Scientist: The target is a bacterial ABM domain-containing protein: MIIITASFISPSAKRADIITLCSEHSARSRAEPGCISHHIHADCDDPGRLFFHEEWQDEAAVAAHFAVPESGDFVKRLAVLVGERPEINLYRAEAVSMAELG

The starting binder is a nanobody, numbered sequentially rather than by an antibody scheme: QVQLVESGGGMVQPGGSLRLSCAASGFTINRYMTSWVRRAPGKGPEWVSSIMAGSTRTLYADSVKGRFTISRDNAKNTLYLQMNSLKPEDTALYYCAKIDLSENWYDPDWGQGTQVTVSS

Folding the sequences together gives this model.
Amino acid sequence: MIIITASFISPSAKRADIITLCSEHSARSRAEPGCISHHIHADCDDPGRLFFHEEWQDEAAVAAHFAVPESGDFVKRLAVLVGERPEINLYRAEAVSMAELG
Amino acid sequence: QVQLVESGGGMVQPGGSLRLSCAASGFTINRYMTSWVRRAPGKGPEWVSSIMAGSTRTLYADSVKGRFTISRDNAKNTLYLQMNSLKPEDTALYYCAKIDLSENWYDPDWGQGTQVTVSS
Repeated sequence: MIIITASFISPSAKRADIITLCSEHSARSRAEPGCISHHIHADCDDPGRLFFHEEWQDEAAVAAHFAVPESGDFVKRLAVLVGERPEINLYRAEAVSMAELG
Repeated sequence: QVQLVESGGGMVQPGGSLRLSCAASGFTINRYMTSWVRRAPGKGPEWVSSIMAGSTRTLYADSVKGRFTISRDNAKNTLYLQMNSLKPEDTALYYCAKIDLSENWYDPDWGQGTQVTVSS
């Protein structure tokens, strides 16, 4: 499983547009083969902070996601609205059961 | 300036083969993930294959595994897609992509594409 995260501060003047754009991107991405989950979140303690959390089946699903032209258009538009390039982080992850820890 | 120019498309019969080329300029092809994507008439984009930066590790869509082979010639700065056992459903515009993942950012560049038509 691959986890993708990105966190950024949305300028208040642009926040509604940013949320709409991010929500559309998540909805489109959830329909992609191998997408387990894709959501934009707001920090309850810092309402301007937005956070993507994505779960992808494997590296092939991520390679396919990065090849979607609409995703390329999304990241360019997001960077303009935010005023910076959000840092995107990838993690290779493996689920462990609670029983395995104990 | 980054440029990607695809060639090698054409019309073939089912069961035939084609080799697509993607000539890169303005960047060193080995330093980036590079991919083939196809768009069939009236359809959205479908990822076909990727080759990873600085390695020989490759990934394929299930629909093409065992039939298509992605490769890179660093001396010619060119990406290839060898397509064997072609089927009518492989008919599409095929384009290559440079996917820049450096600096923890996603920055794609696209070619214009080359048409592959598989029909009797």

Where does it sit?

Colleague: It covers a helical stretch of the target from E59 to K76, plus the loop from R85 to I88. Its CDR3 reaches both, while framework and CDR2 residues meet the helical part. All structures and binding effects here are computed, and only experiments could confirm them.

Scientist: What does W105E in CDR3 do?

Colleague: It ranks better and becomes the working design. Tryptophan lies across target V75, A79, R85, P86 and I88, whereas glutamate touches only R85. The binder's neighbouring Y106 gains hydrogen bonds to target G72 and R85, so removing bulk may let the loop settle.

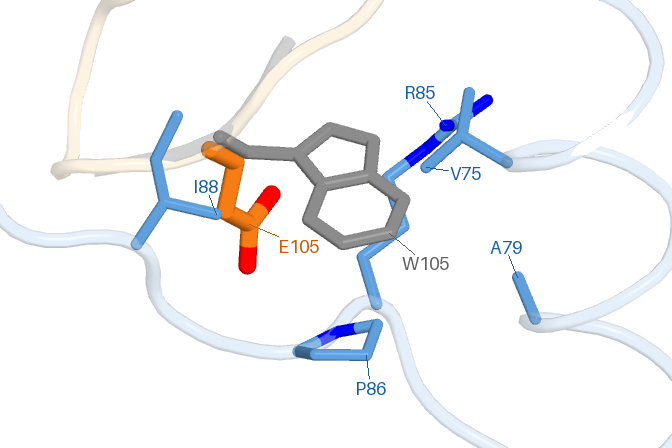
W105E beside target V75, A79, R85, P86 and I88, with the old side chain gray, the new one orange and target residues blue. Throughout, dashed lines are the polar contacts of just the one model drawn; the text follows the consensus of the predictions, so the two can differ.

Scientist: And S50V in CDR2?

Colleague: That ranks far worse. Serine only grazes target A63, and the mutant has no reliable predicted placement. Perhaps a branched side chain fits poorly there.

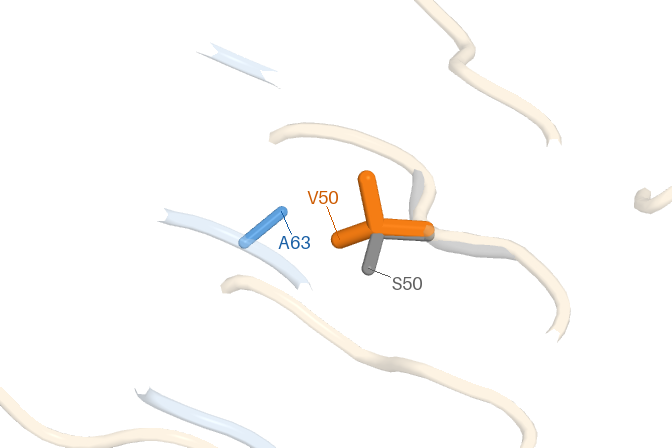
S50V near target A63, overlaid on the earlier pose.

Scientist: How about I99W with Y106Q in CDR3?

Colleague: The pair underperforms badly in silico. Binder I99 and Y106 both rest against target F66, and Y106 also meets S71, G72 and V75. The mutant cannot be placed confidently, and I can't separate the two effects.

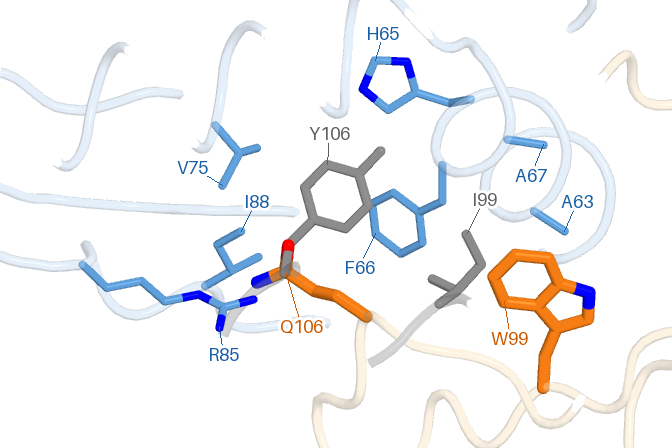
I99W and Y106Q around target F66, A67, V75 and R85.

Scientist: What if E105K reverses that CDR3 charge?

Colleague: The modelled interaction gets stronger, and lysine is carried forward. It keeps the contact with target R85 and adds E87, whose negative charge plausibly suits it. The gain comes although binder N104 loses its contacts with E87, and Y106 its hydrogen bond to target G72.

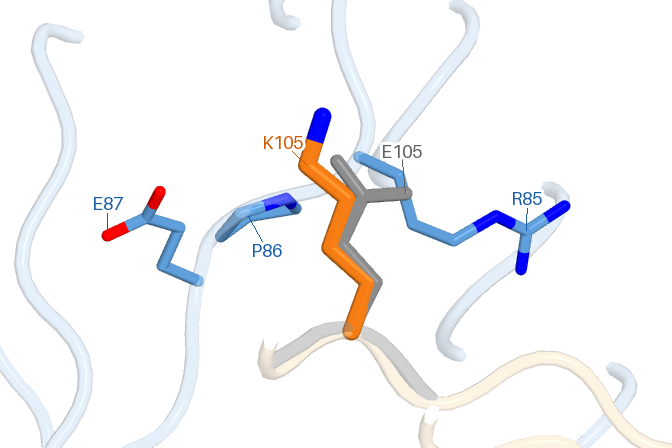
E105K beside target R85, P86 and E87.

Scientist: And I99V with P108N, both in CDR3?

Colleague: This mutant ranks higher and becomes the working design. Valine keeps target F66 and adds A67. Where proline leaned on target G72, asparagine hydrogen-bonds to the backbone of F66 and V68, and through its own backbone to K76. Binder Y106 regains its G72 bond, while D107 forms a salt bridge with target K76 instead of R85. The new hydrogen bonds look useful, but either mutation could contribute.

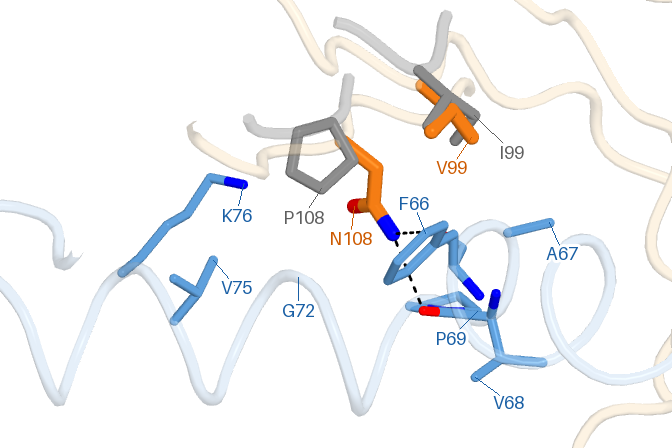
I99V and P108N among target F66, A67, V68, G72 and K76.

Scientist: What about S50M in CDR2?

Colleague: It ranks lower, even though methionine makes fuller contact with target A63 and binder D107 recovers its salt bridge to target R85. Those contacts don't explain the drop. Space may be tight, with flexible methionine adapting more easily than valine.

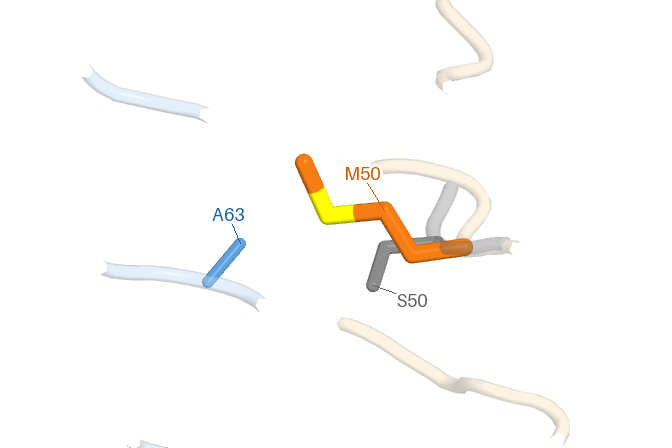
S50M beside target A63.

Scientist: And L59D, also in CDR2?

Colleague: The modelled interaction gets weaker. Leucine brushes target E59, A60 and A63, but aspartate brushes only A60. Binder R57 loses its salt bridge to target E59, and W47 its contact with A60. An acid so near the target's glutamate probably repels it.

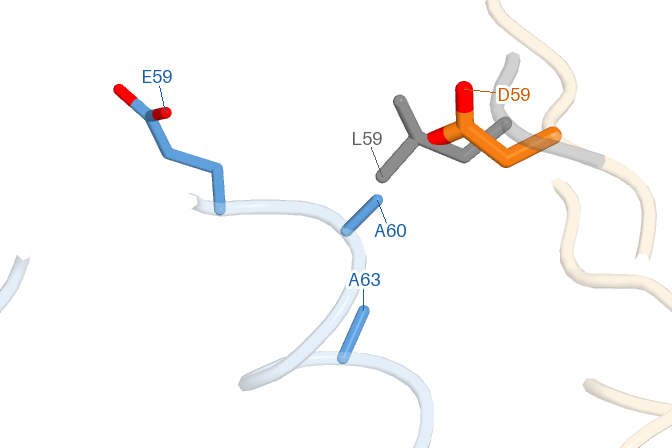
L59D near target E59, A60 and A63.

Scientist: How does V99W with Y106R fare in CDR3?

Colleague: It ranks far lower, with no dependable pose. Valine's spot against target F66 and A67 may be too small for tryptophan, and arginine may not reproduce tyrosine's ring packing. Either could be responsible.

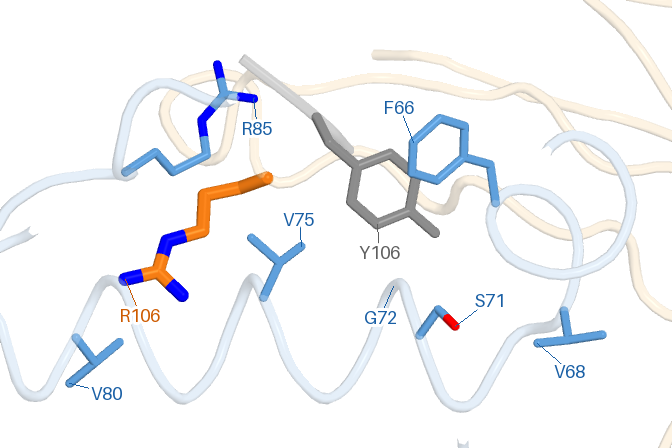
Y106R overlaid on the earlier pose, near target F66, S71, G72 and V75.

Scientist: What about M33R in CDR1 with K105W in CDR3?

Colleague: Together they rank far worse. Arginine touches target A63 as methionine does. Tryptophan gives up target E87 and spreads over V75, A79, R85, P86 and I88, while binder Y106 loses its hydrogen bonds to the backbone of target F66 and G72.

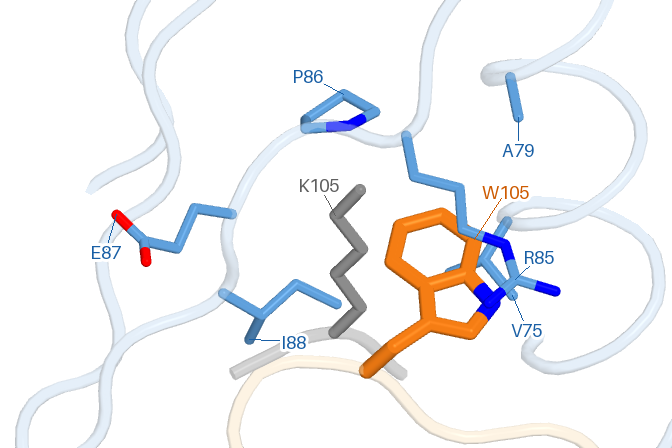
K105W among target V75, A79 and R85 to I88.

Scientist: And K105W alone?

Colleague: It ranks worse, though less severely, suggesting that M33R adds its own cost. Tryptophan covers the same patch, and binder Y106 again trades its bonds to target F66 and G72 for one to S71. The extra packing seems to come at the neighbour's expense.

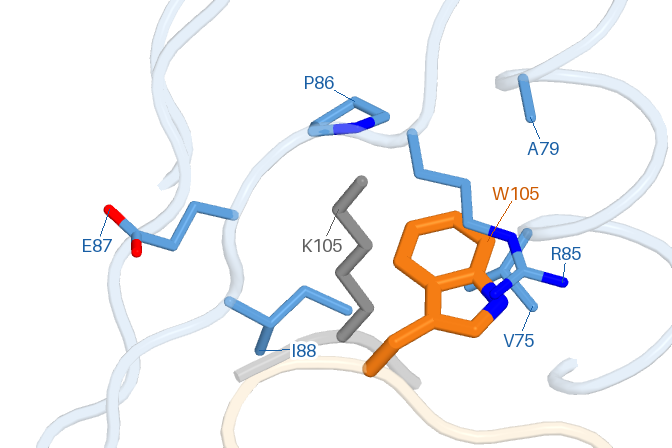
K105W beside target V75, A79, R85, E87 and I88.

Scientist: What happens with R57K in CDR2 and D107S in CDR3?

Colleague: The ranking hardly moves, so neither is kept. Lysine preserves the salt bridge to target E59. Serine loses aspartate's bridge to target K76 and only skims R85, which suggests that bridge is dispensable.

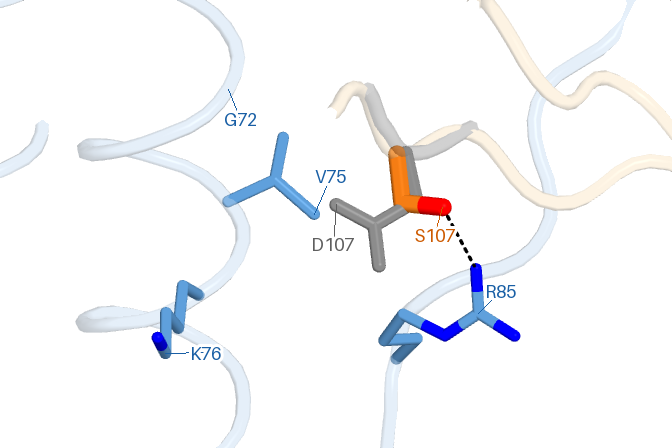
D107S near target K76 and R85.

Scientist: And Y106E in CDR3?

Colleague: The modelled interaction gets much weaker. Glutamate still touches target F66 and V75 and keeps the backbone bond to R85. However, it loses tyrosine's packing against target S71 and G72 and the hydrogen bonds to F66 and G72. It probably fills the space poorly, and its carboxylate cannot donate hydrogen bonds.

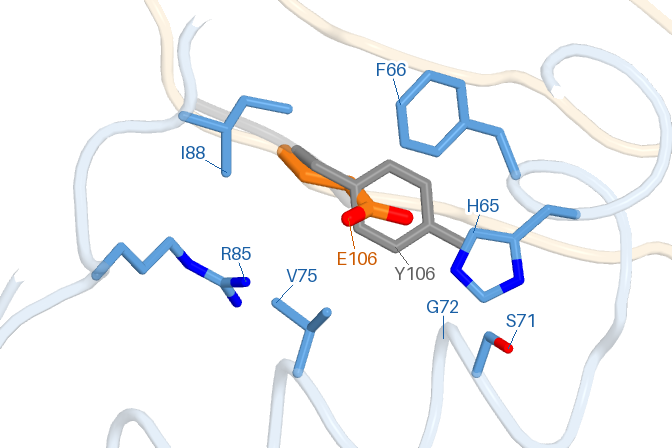
Y106E among target F66, S71, G72, V75 and R85.

Scientist: What does R57H do in CDR2?

Colleague: It ranks about the same, and arginine stays. A hydrogen bond to target E59 replaces the salt bridge, so a polar partner may be enough.

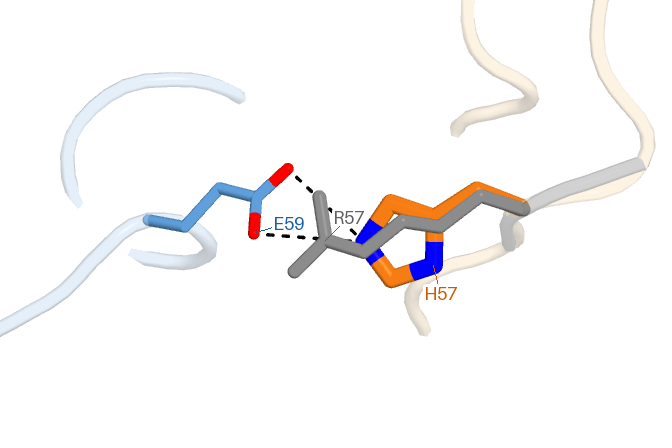
R57H beside target E59.

Scientist: And A97H, at the base of CDR3?

Colleague: The result is roughly level, so it isn't adopted. Histidine meets target A67 more fully than alanine does, but binder V37 loses that contact and R39 loses its salt bridge to target E70. Gains and losses may cancel.

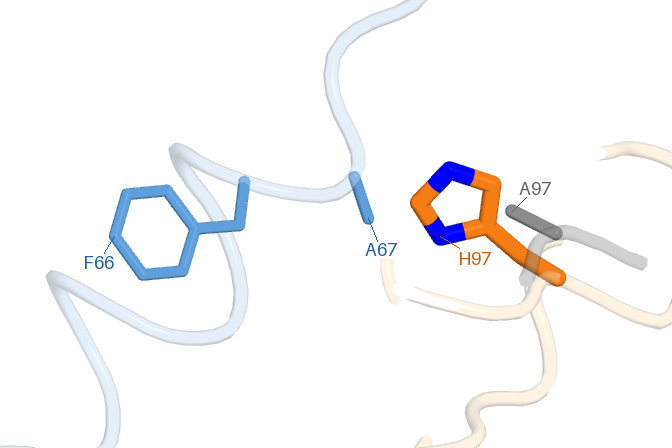
A97H near target F66 and A67.

Scientist: How about R57K with L59M in CDR2?

Colleague: They perform much like the working design, which stands. Lysine keeps the bridge to target E59, and methionine sits more snugly than leucine against target E59 and A60, with no evident benefit.

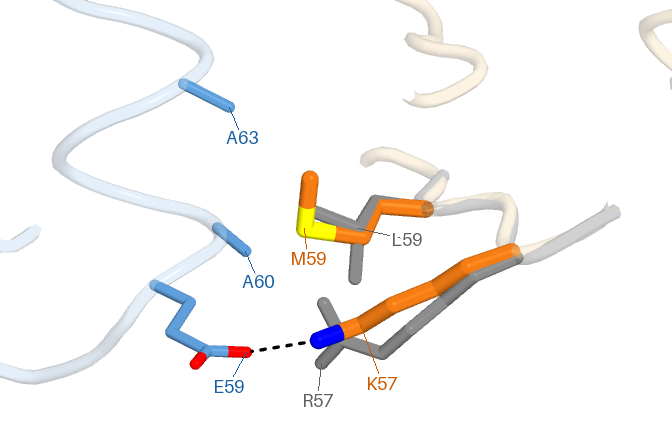
R57K and L59M beside target E59, A60 and A63.

Scientist: And N104R in CDR3?

Colleague: The rank is essentially unchanged, and asparagine remains. Arginine adds a hydrogen bond to target N89, but both residues pair backbone to backbone with target I88, which may be what matters here.

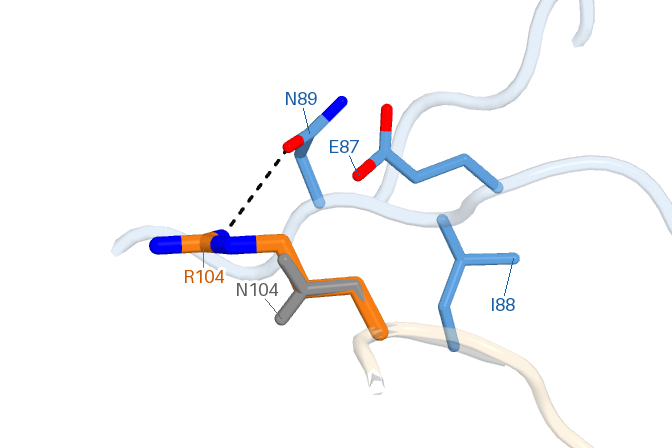
N104R near target E87, I88 and N89.

Scientist: What about K105W with N108P in CDR3?

Colleague: That mutant underperforms heavily in silico. Tryptophan again gives up target E87, and proline cannot make asparagine's hydrogen bonds to target F66 and V68. Binder Y106 also loses its bond to target G72. The drop exceeds that of K105W alone, suggesting that N108 itself contributes.

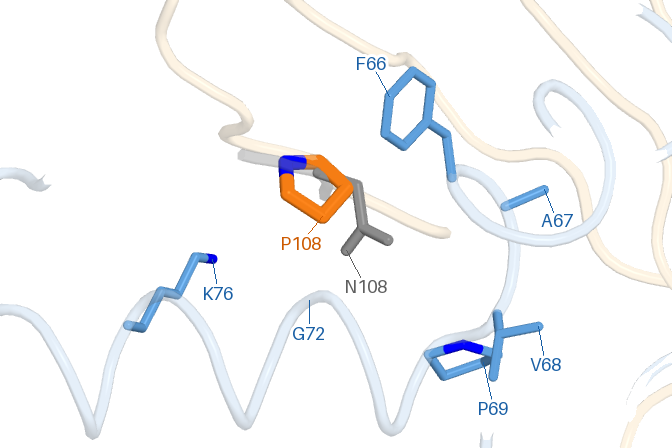
N108P among target F66, V68, G72 and K76.

Scientist: And N104Y with Y106E in the same loop?

Colleague: It ranks far worse, with no trustworthy pose to show whether the backbone pairing with target I88 survives. Y106E is very costly by itself, so the effect of N104Y is unclear.

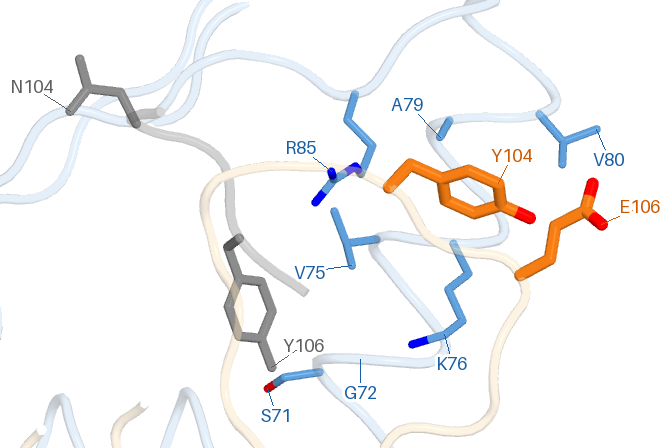
N104Y and Y106E overlaid on the earlier pose, near target S71, G72, V75 and R85.

Scientist: Which design comes out best overall?

Colleague: The one carrying I99V, W105K and P108N. It ranks far better than the start and has a confidently predicted interface: QVQLVESGGGMVQPGGSLRLSCAASGFTINRYMTSWVRRAPGKGPEWVSSIMAGSTRTLYADSVKGRFTISRDNAKNTLYLQMNSLKPEDTALYYCAKVDLSENKYDNDWGQGTQVTVSS

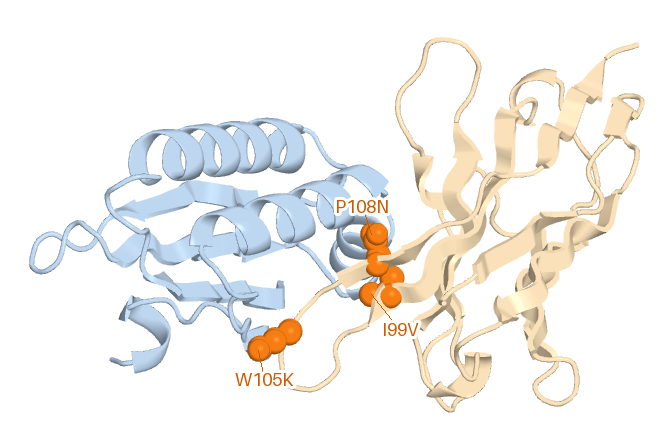
The final complex, with the target pale blue, the binder pale orange and side chains that differ from the start as orange spheres.

Scientist: So what does this target want from a binder?

Colleague: The predictions favor a CDR3 that packs around target F66 and hydrogen-bonds to the nearby backbone, using tyrosine at 106 and asparagine at 108. Compact, hydrophobic V99 and L101 complete that packing. Binder position 105 does best with lysine beside target R85 and E87, while 104 pairs its backbone with target I88. At binder position 57, arginine, lysine or histidine can partner target E59, and framework residues such as W47 and W110 cover the helical surface.

They disfavor replacing the binder's Y106, enlarging S50, or putting tryptophan at 105 or aspartate at 59. Arginine at 33, proline at 108 and tryptophan at 99 are also suspect, although those mutations appear only in combinations. Extra contact seems a poor trade when it disturbs Y106.